# Binding an arginine-bearing helix on the epsilon subunit of CO dehydrogenase/acetyl-CoA synthase

An arginine stood out at this site, projecting from the end of a short helix, with a small alanine and a methionine on one side and a cluster of acidic residues on the other. The target was the epsilon subunit of the CO dehydrogenase/acetyl-CoA synthase complex from candidate division MSBL1, and the binder was an 84-residue minibinder. All structures and outcomes described here were computed from models of the interface, and none was measured.

Target sequence: MPDPYMYGETSGRKSATQLRAKALGNMLSRAENVLFILASEVGRYPEDTLKKIIEKTGATVYKTESAGSNDLDIEADERLALMEIVDRLCDGMGEEYDYIILAGVPYHIETRVLSSLRSYGVDTVVTLNWRHQQYADFSFKNTPDKEKWEKELKVILDNL

Starting binder sequence: GNILSVEVLGERFSIDVDGVTEDDIREVKSLIEQVKGFDKESAEKVLSILLEMQDKDPQNRIILFFEVRRTLRRAVRRYERENN

Predicted starting complex, target first:
Amino acid sequence: MPDPYMYGETSGRKSATQLRAKALGNMLSRAENVLFILASEVGRYPEDTLKKIIEKTGATVYKTESAGSNDLDIEADERLALMEIVDRLCDGMGEEYDYIILAGVPYHIETRVLSSLRSYGVDTVVTLNWRHQQYADFSFKNTPDKEKWEKELKVILDNL
Amino acid sequence: GNILSVEVLGERFSIDVDGVTEDDIREVKSLIEQVKGFDKESAEKVLSILLEMQDKDPQNRIILFFEVRRTLRRAVRRYERENN
Repeated sequence: MPDPYMYGETSGRKSATQLRAKALGNMLSRAENVLFILASEVGRYPEDTLKKIIEKTGATVYKTESAGSNDLDIEADERLALMEIVDRLCDGMGEEYDYIILAGVPYHIETRVLSSLRSYGVDTVVTLNWRHQQYADFSFKNTPDKEKWEKELKVILDNL
Repeated sequence: GNILSVEVLGERFSIDVDGVTEDDIREVKSLIEQVKGFDKESAEKVLSILLEMQDKDPQNRIILFFEVRRTLRRAVRRYERENN
């Protein structure tokens, strides 16, 4: 029997699947169970667009304890330390969701979180980071322009 | 481009999944052969997705390909937990 954790590891050179915003919106529109994890840098996101994406996906929302939760008016279902959330995902919670979406995790921390999730077979992870994340399962290409990034998020919303 | 060629529950498919790697296709083909041996419900779900996939534009085929992979990976993991 092949080891399921080896599939992700044996593809060590494989980058995240890059999806255009329209395709990502279509993907999420098909999902029944979505988890959003909102972390310390989430205040950099356009609040109205992010709230509408969360509402339209019907997502469960977790905020990290160090999240800038006071920066956005988004209700959370749970508030936990980031590594506690990661531990739960690795211990089976990840299979409860069609997609797990990270928003506002600092880049260096996000890279380690994504690598850990991949190593434990959590393989449905989407980053909404304007920087490409190699260890995500789905990621955008680099979009360093804030206005273009906000337009991409609006395209996701428009295709939900 | 890259072609997913598989047979599931007596139905043969040859679907262009340009943008999906050959390694991903090889994984999915291998997983289909495993799942057919122990999980008919998952095989039926995969069949349904493959039928839908044939009628989709290239970007939506990529999305559905990864839904197939997710379904298969979860079926194998569940089997291994129950039997190992």

That arginine, target Arg30, formed salt bridges with binder Glu52 and Glu67. Most other contacts came from the binder's helix 3, where Ile63 lay against target Ala23 and Met27, Phe66 met target Thr17 and Phe138, and a row of arginines faced target Glu95, Asp98 and Asp123. Each variant was made from, and compared with, the current lead, which was at first the starting design.

## The arginines of helix 3 and positions in helix 1

The first variant, Arg74→Asn in helix 3, had a strongly negative predicted effect. The arginine had rested against target Glu95 and hydrogen-bonded to the backbone of Glu95 and Tyr97. Asparagine kept no stable contact, and the binder shifted, losing the hydrogen bond from its Arg70 to target Tyr99. A short, neutral amide probably lacked both the reach and the charge for this acidic patch.

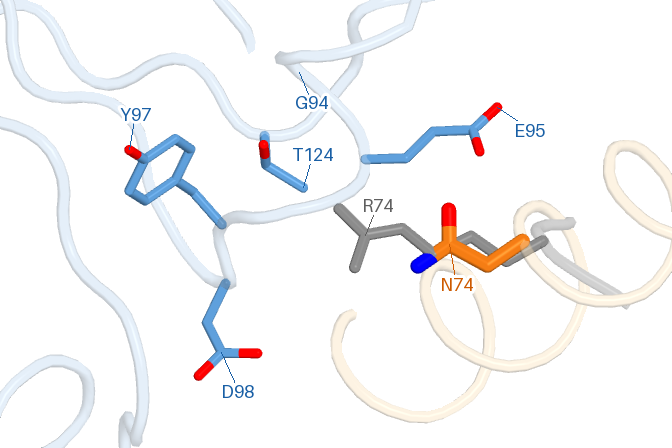
Arg74→Asn near target Glu95, Tyr97 and Asp98, with the old side chain in gray, the new one in orange and target residues in blue. In every panel, a dashed line is a polar contact in that particular model; the discussion ignores those that don't recur across predictions.

With Leu31→Glu in helix 1, predicted affinity fell sharply. Neither residue made a lasting contact with the target, yet the binder moved and the same bond to target Tyr99 disappeared. Replacing a hydrophobic side chain with a charged one may have disturbed the packing of the binder's own helices.

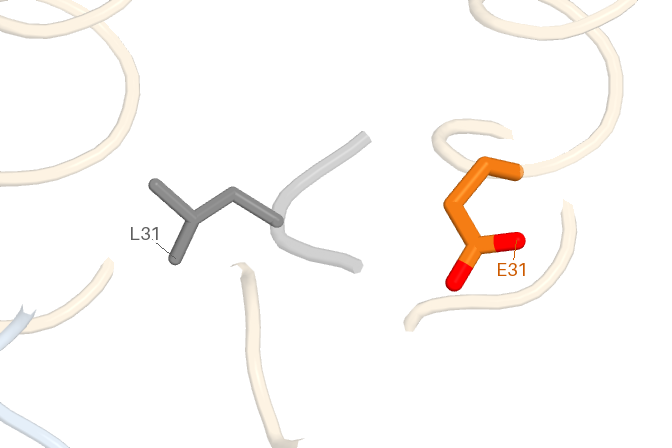
Leu31→Glu, with the old binder laid onto the new pose and no target residue close enough to draw.

Combining Arg73→Ala, Arg77→Pro and Arg81→Leu in helix 3 greatly reduced predicted binding, and the binder could not be placed reliably. Arg73 and Arg77 had formed salt bridges with target Asp123, Arg77 had also bonded to the backbone of target Gly121, and Arg81 had paired with target Glu95. The lost charges and a helix-disrupting proline were both plausible causes, but could not be separated.

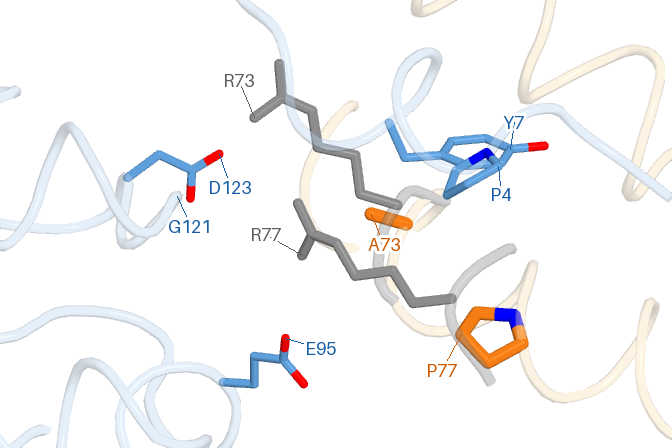
Arg77→Pro and Arg73→Ala near target Glu95, Gly121 and Asp123.

For Ser30→Asn in helix 1, made with Gln59→Arg and Arg74→Met in helix 3, the predicted effect was also strongly negative, and the binding geometry was uncertain. Ser30 had made no stable contact, and Gln59 had only grazed target Arg20 and Ala23. Methionine could not supply the side-chain hydrogen bonds of Arg74, which fitted the asparagine result, although either other edit might have contributed.

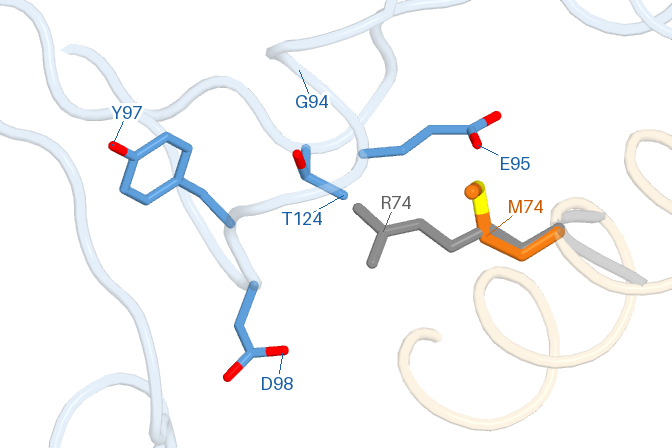
Arg74→Met near target Glu95, Tyr97 and Asp98, with the variant laid onto the earlier design's pose.

## Helix 1, its adjoining loop and the start of helix 3

Asp24→Lys and Glu33→Gln in helix 1, together with Ile63→Val in helix 3, improved predicted binding, and this variant became the current lead. Lys24 gave up the aspartate's salt bridge with target Lys14 and only brushed target Ser15, while position 33 remained out of contact. Valine lay against target Ala23 and Met27, as isoleucine had.

The binder settled differently, bringing Gln59 against target Arg20, Ile62 against target Leu19, and Glu27 near the like-charged target Asp123. Binder Arg70 lost its hydrogen bonds to target Tyr99 and the Asp98 backbone, and its contact with Thr124. The smaller valine may have permitted this seating, but this variant alone could not assign the credit.

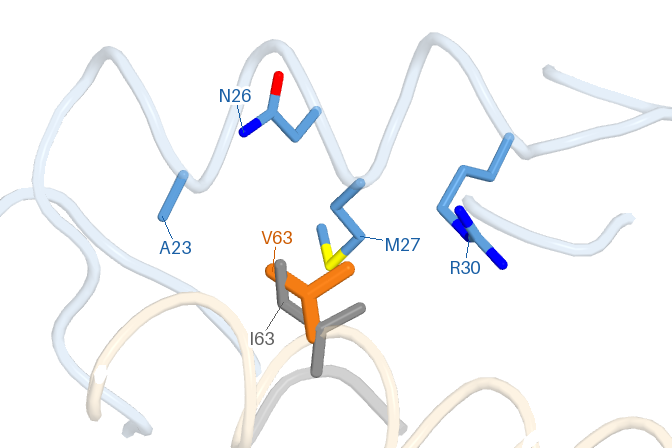
Ile63→Val beside target Ala23, Asn26, Met27 and Arg30.

Predicted affinity dropped steeply with Gly19→His in a binder loop. Glycine had lightly touched target Thr17, whereas histidine found no stable partner, and the displaced binder lost the salt bridge from its Arg74 to target Glu32. The loop may have needed a backbone conformation that glycine adopts most easily.

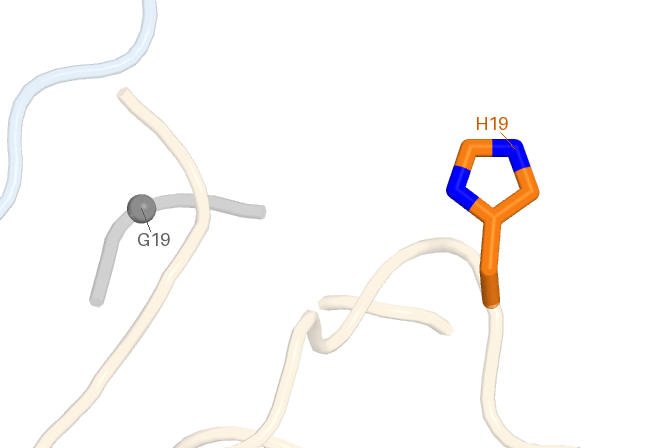
Gly19→His, with the old binder laid onto the new pose and no target residue within drawing range.

A variant carrying Gln59→Phe, Asn60→His and Arg73→Glu, all in helix 3, showed reduced predicted binding. Gln59 had hydrogen-bonded to the backbone of target Gln18 and Arg20, which phenylalanine could not do; in a different binding arrangement, the ring lay against target Lys22, Ala23 and Asn26. His60 preserved a hydrogen bond to target Asn26, while Glu73 lost the salt bridge with target Asp123. Either loss could have mattered.

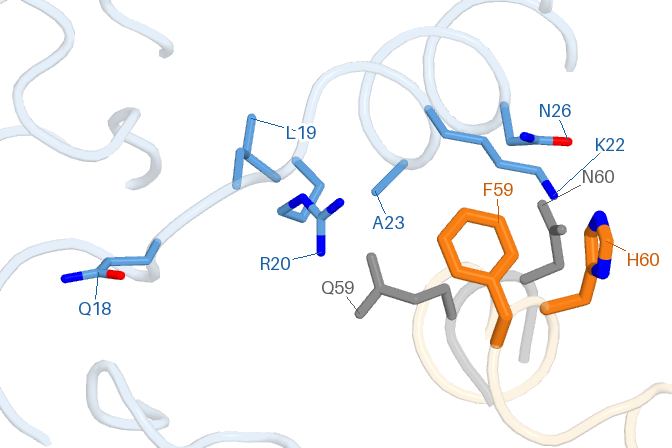
Gln59→Phe and Asn60→His near target Gln18, Arg20, Lys22, Ala23 and Asn26.

## Around target Asp98, Arg30 and Asn26

The predicted effect of Arg70→Asn, midway along helix 3, was negative. Asparagine stayed against target Asp98 but exchanged the salt bridge there for a hydrogen bond to target Tyr99. As the binder moved, its Glu7, Val63 and Glu67 gained contact with target Tyr7, Asn26 and Arg30, respectively, while its Arg77 came away from target Glu95. These mixed changes gave no clear explanation.

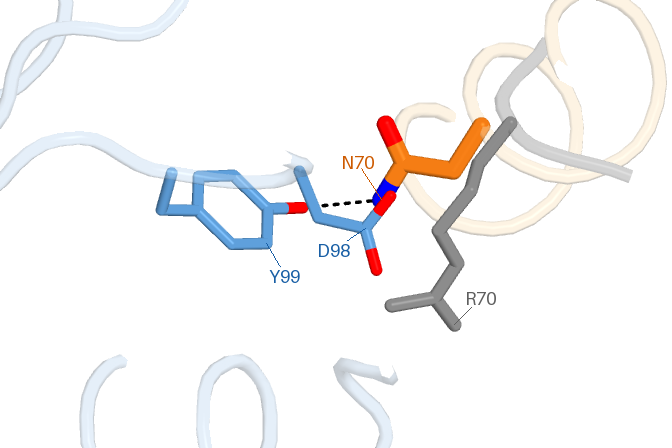
Arg70→Asn beside target Asp98 and Tyr99, with the old binder laid onto the new pose.

Asp23→Gly in helix 1 left predicted binding essentially unchanged. Neither residue engaged the target steadily, so the side chain appeared dispensable. The edit was not carried forward.

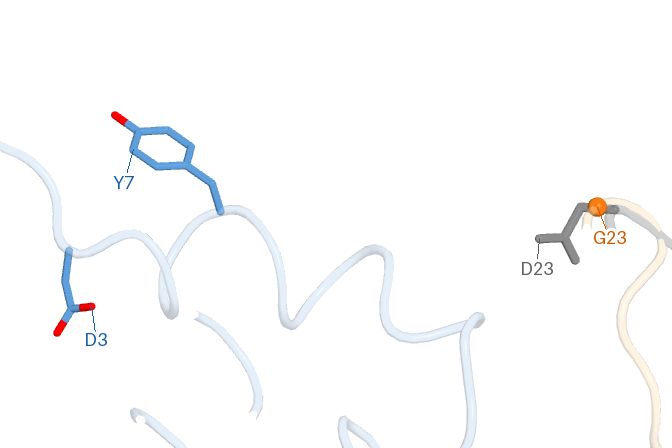
Asp23→Gly, with target Asp3 and Tyr7 nearby.

Leu64→Asp in helix 3 lowered predicted affinity substantially. Leucine had made only slight contact with target Arg30, and aspartate formed a salt bridge with it, but the binder shifted and its Arg69 lost a hydrogen bond to the backbone of target Asp123. Target Arg30 already had acidic partners, so another may have added little, while aspartate is costly to desolvate and poorly suited to helices.

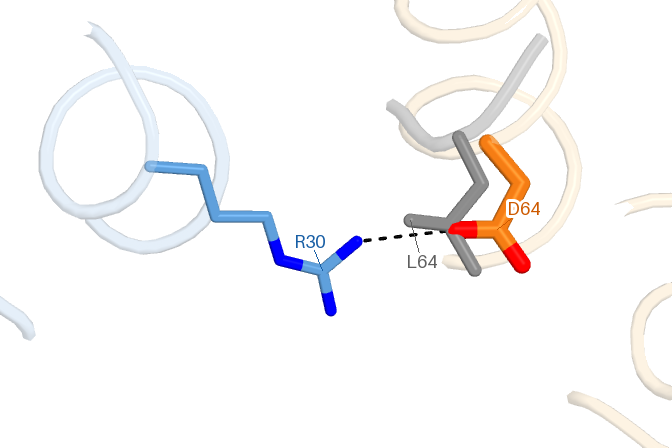
Leu64→Asp beside target Arg30.

Predicted affinity rose with Asn60→Met, near the start of helix 3, and the edit joined the current lead. A hydrogen bond to target Asn26 gave way to close packing against the same residue. An exposed hydrogen bond competes with water, so covering this surface with a flexible, nonpolar side chain may have been worth more.

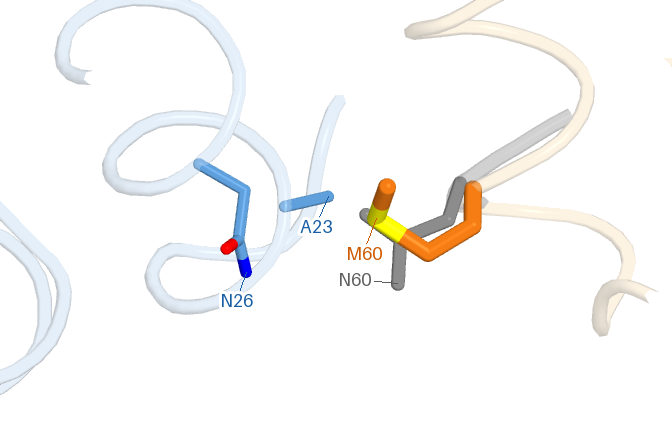
Asn60→Met beside target Ala23 and Asn26.

## Facing target Leu19, Arg20 and Ala23

Ile62→Asp in helix 3 had a large negative effect on predicted binding. Isoleucine had rested against target Leu19, whereas aspartate made no lasting contact. Binder Gln59 also slipped off target Leu19 and Arg20, and backbone hydrogen bonds from binder Arg70 and Arg74 to target Asp98 and Tyr97 did not compensate. A carboxylate was presumably a poor partner for the leucine.

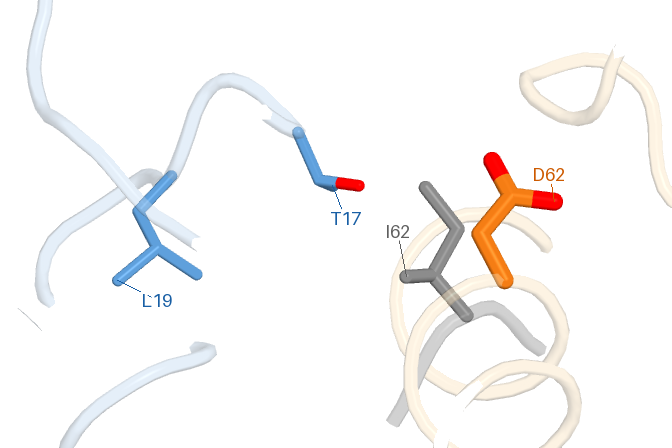
Ile62→Asp near target Thr17 and Leu19.

Predicted binding was much reduced by Gln59→Leu. Glutamine had lain across target Leu19, Arg20 and Ala23 and hydrogen-bonded to the Arg20 backbone; leucine reached only Ala23. Binder Met60 and Ile62 lost their packing too, although Arg70 and Arg74 gained bonds to the target backbone. The glutamine amide therefore seemed to anchor this end of helix 3.

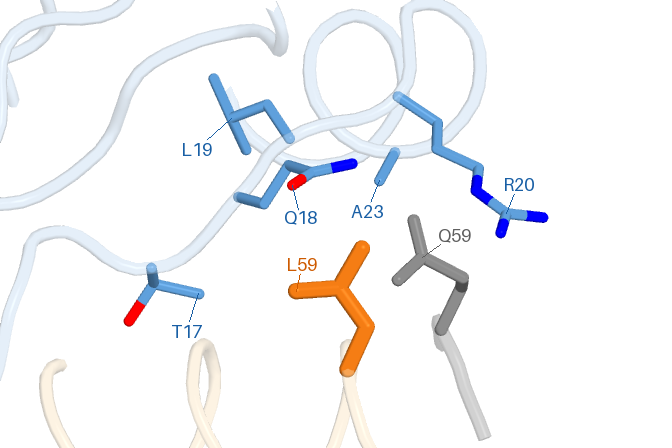
Gln59→Leu near target Gln18, Leu19, Arg20 and Ala23.

When Val63→Ile restored the starting residue, predicted affinity fell markedly. Both side chains contacted target Ala23 and Met27, but with isoleucine the binder moved and its Gln59 lost both packing and backbone bonding at target Arg20. Hydrogen bonds from binder Arg70 and Arg74 to target Tyr99 and Tyr97 returned. This isolated edit supported a role for valine in the earlier gain, suggesting that one extra carbon was enough to unseat the helix.

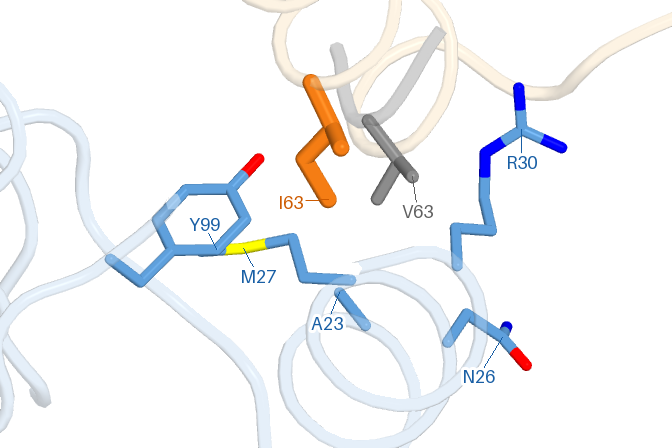
Val63→Ile among target Ala23, Asn26, Met27, Arg30 and Tyr99.

Together, Ile62→Val, Arg69→Tyr and Arg73→Asp in helix 3 had a strongly negative predicted effect. Valine lost contact with target Leu19 and merely skimmed target Thr17, and both arginines' salt bridges with target Asp123 vanished. Despite new hydrogen bonds elsewhere, binder Val63 left target Ala23 and binder Arg74 lost its pairing with target Glu32. Hydrophobic and charged contacts changed at once, so no single edit could be blamed.

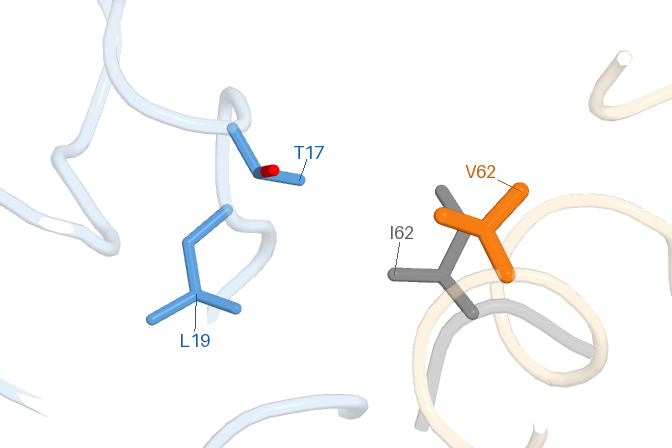
Ile62→Val near target Thr17 and Leu19.

## The binder loop and the acidic patch

Thr21→Ser, in the loop before helix 1, made no appreciable difference to predicted binding and was not retained. Neither residue held a contact with the target, and serine preserved the small hydroxyl-bearing character of the position.

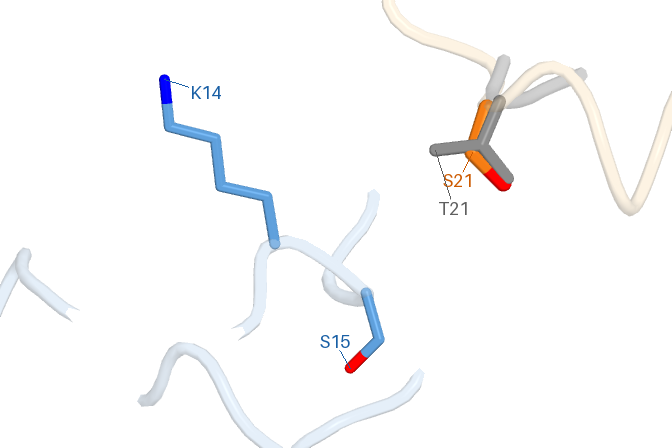
Thr21→Ser near target Lys14 and Ser15.

For Arg70→Gln the predicted effect was positive, and the variant became the current lead. Glutamine remained against target Asp98, without the arginine's salt bridge or its hydrogen bond to the backbone of target Arg30. Binder Lys45 gained a salt bridge with target Glu32, and binder Val63 and Glu67 gained packing with target Asn26 and Arg30. Asparagine had produced those same packing gains in an earlier lead yet lowered predicted affinity, so removing the charge was not a sufficient explanation. Glutamine's extra length and greater helix preference may have made the difference.

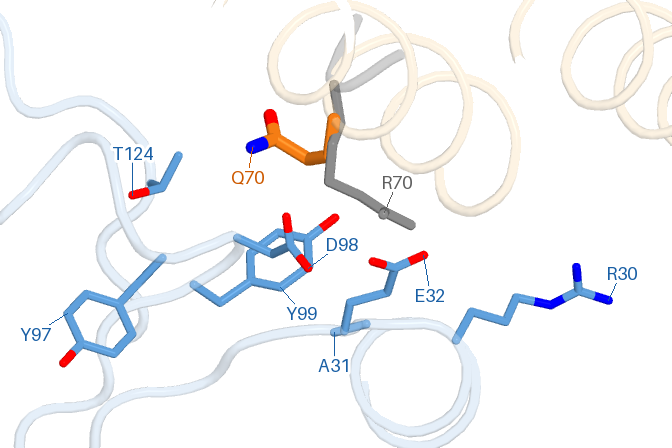
Arg70→Gln near target Arg30, Glu32, Asp98 and Tyr99.

Arg73→His reduced predicted binding, and the current lead stayed as it was. The shorter, mostly neutral histidine lost the salt bridge with target Asp123. Binder Gly19 and Ile62 gained contacts with target Thr17, while binder Val63 lost touch with target Asn26. This single edit suggested that the Arg73 charge pair mattered, consistent with the combined variants that had removed it.

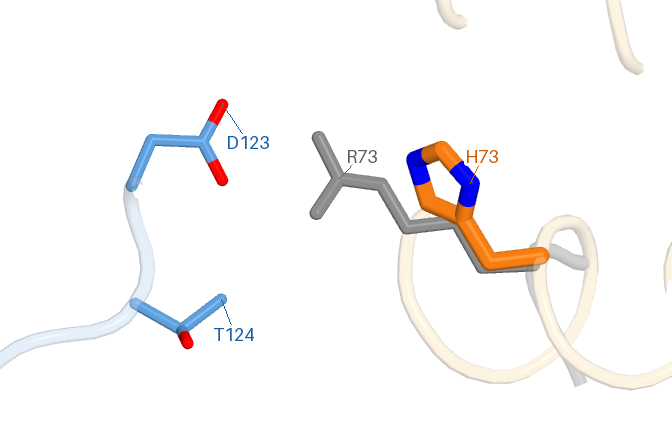
Arg73→His beside target Asp123 and Thr124.

## The interface as a whole

The best design carried Asp24→Lys, Glu33→Gln, Asn60→Met, Ile63→Val and Arg70→Gln. Its interface was modelled with confidence, and its predicted binding was greatly improved over the start.

Final binder sequence: GNILSVEVLGERFSIDVDGVTEDKIREVKSLIQQVKGFDKESAEKVLSILLEMQDKDPQMRIVLFFEVRQTLRRAVRRYERENN

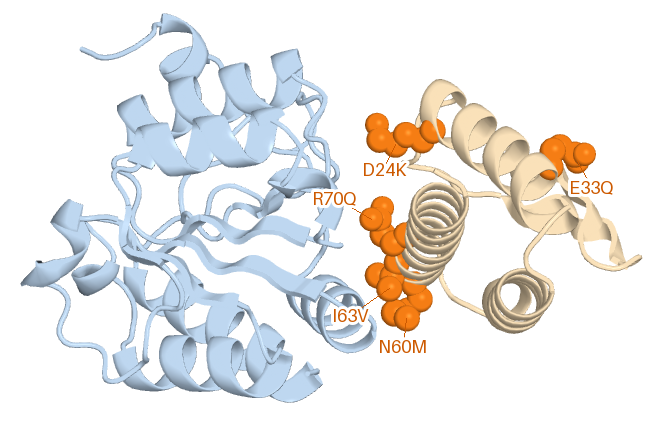
The final complex, with the target in pale blue, the binder in pale orange and side chains that differ from the start as orange spheres.

The predictions favored a binder whose helix 3 began with a close, largely nonpolar fit: glutamine at 59 to bond to the backbone of target Gln18 and Arg20, methionine at 60 over target Asn26, isoleucine at 62 against target Leu19, and a small valine at 63 against target Ala23 and Met27. Target Arg30 was best served by a nonpolar Leu64 alongside the salt bridges from binder Glu52 and Glu67. Those glutamates were never varied, nor was binder Phe66 against target Phe138.

Farther along the helix, the models preferred a neutral glutamine at 70 against target Asp98, and long, positive side chains at 73 for target Asp123 and at 74 for target Glu32 and Asp98. Binder Arg69 and Arg77 also contacted the acidic patch, but were changed only in combination with other edits.

The predictions argued against aspartate at 62 or 64, added bulk at 63, leucine at 59, asparagine at 70, and shortening Arg73 or Arg74. They also favored keeping binder Gly19 and Leu31, despite their scant contact with the target. New salt bridges or hydrogen bonds generally did not improve predicted binding when they came at the expense of the binder's overall seating.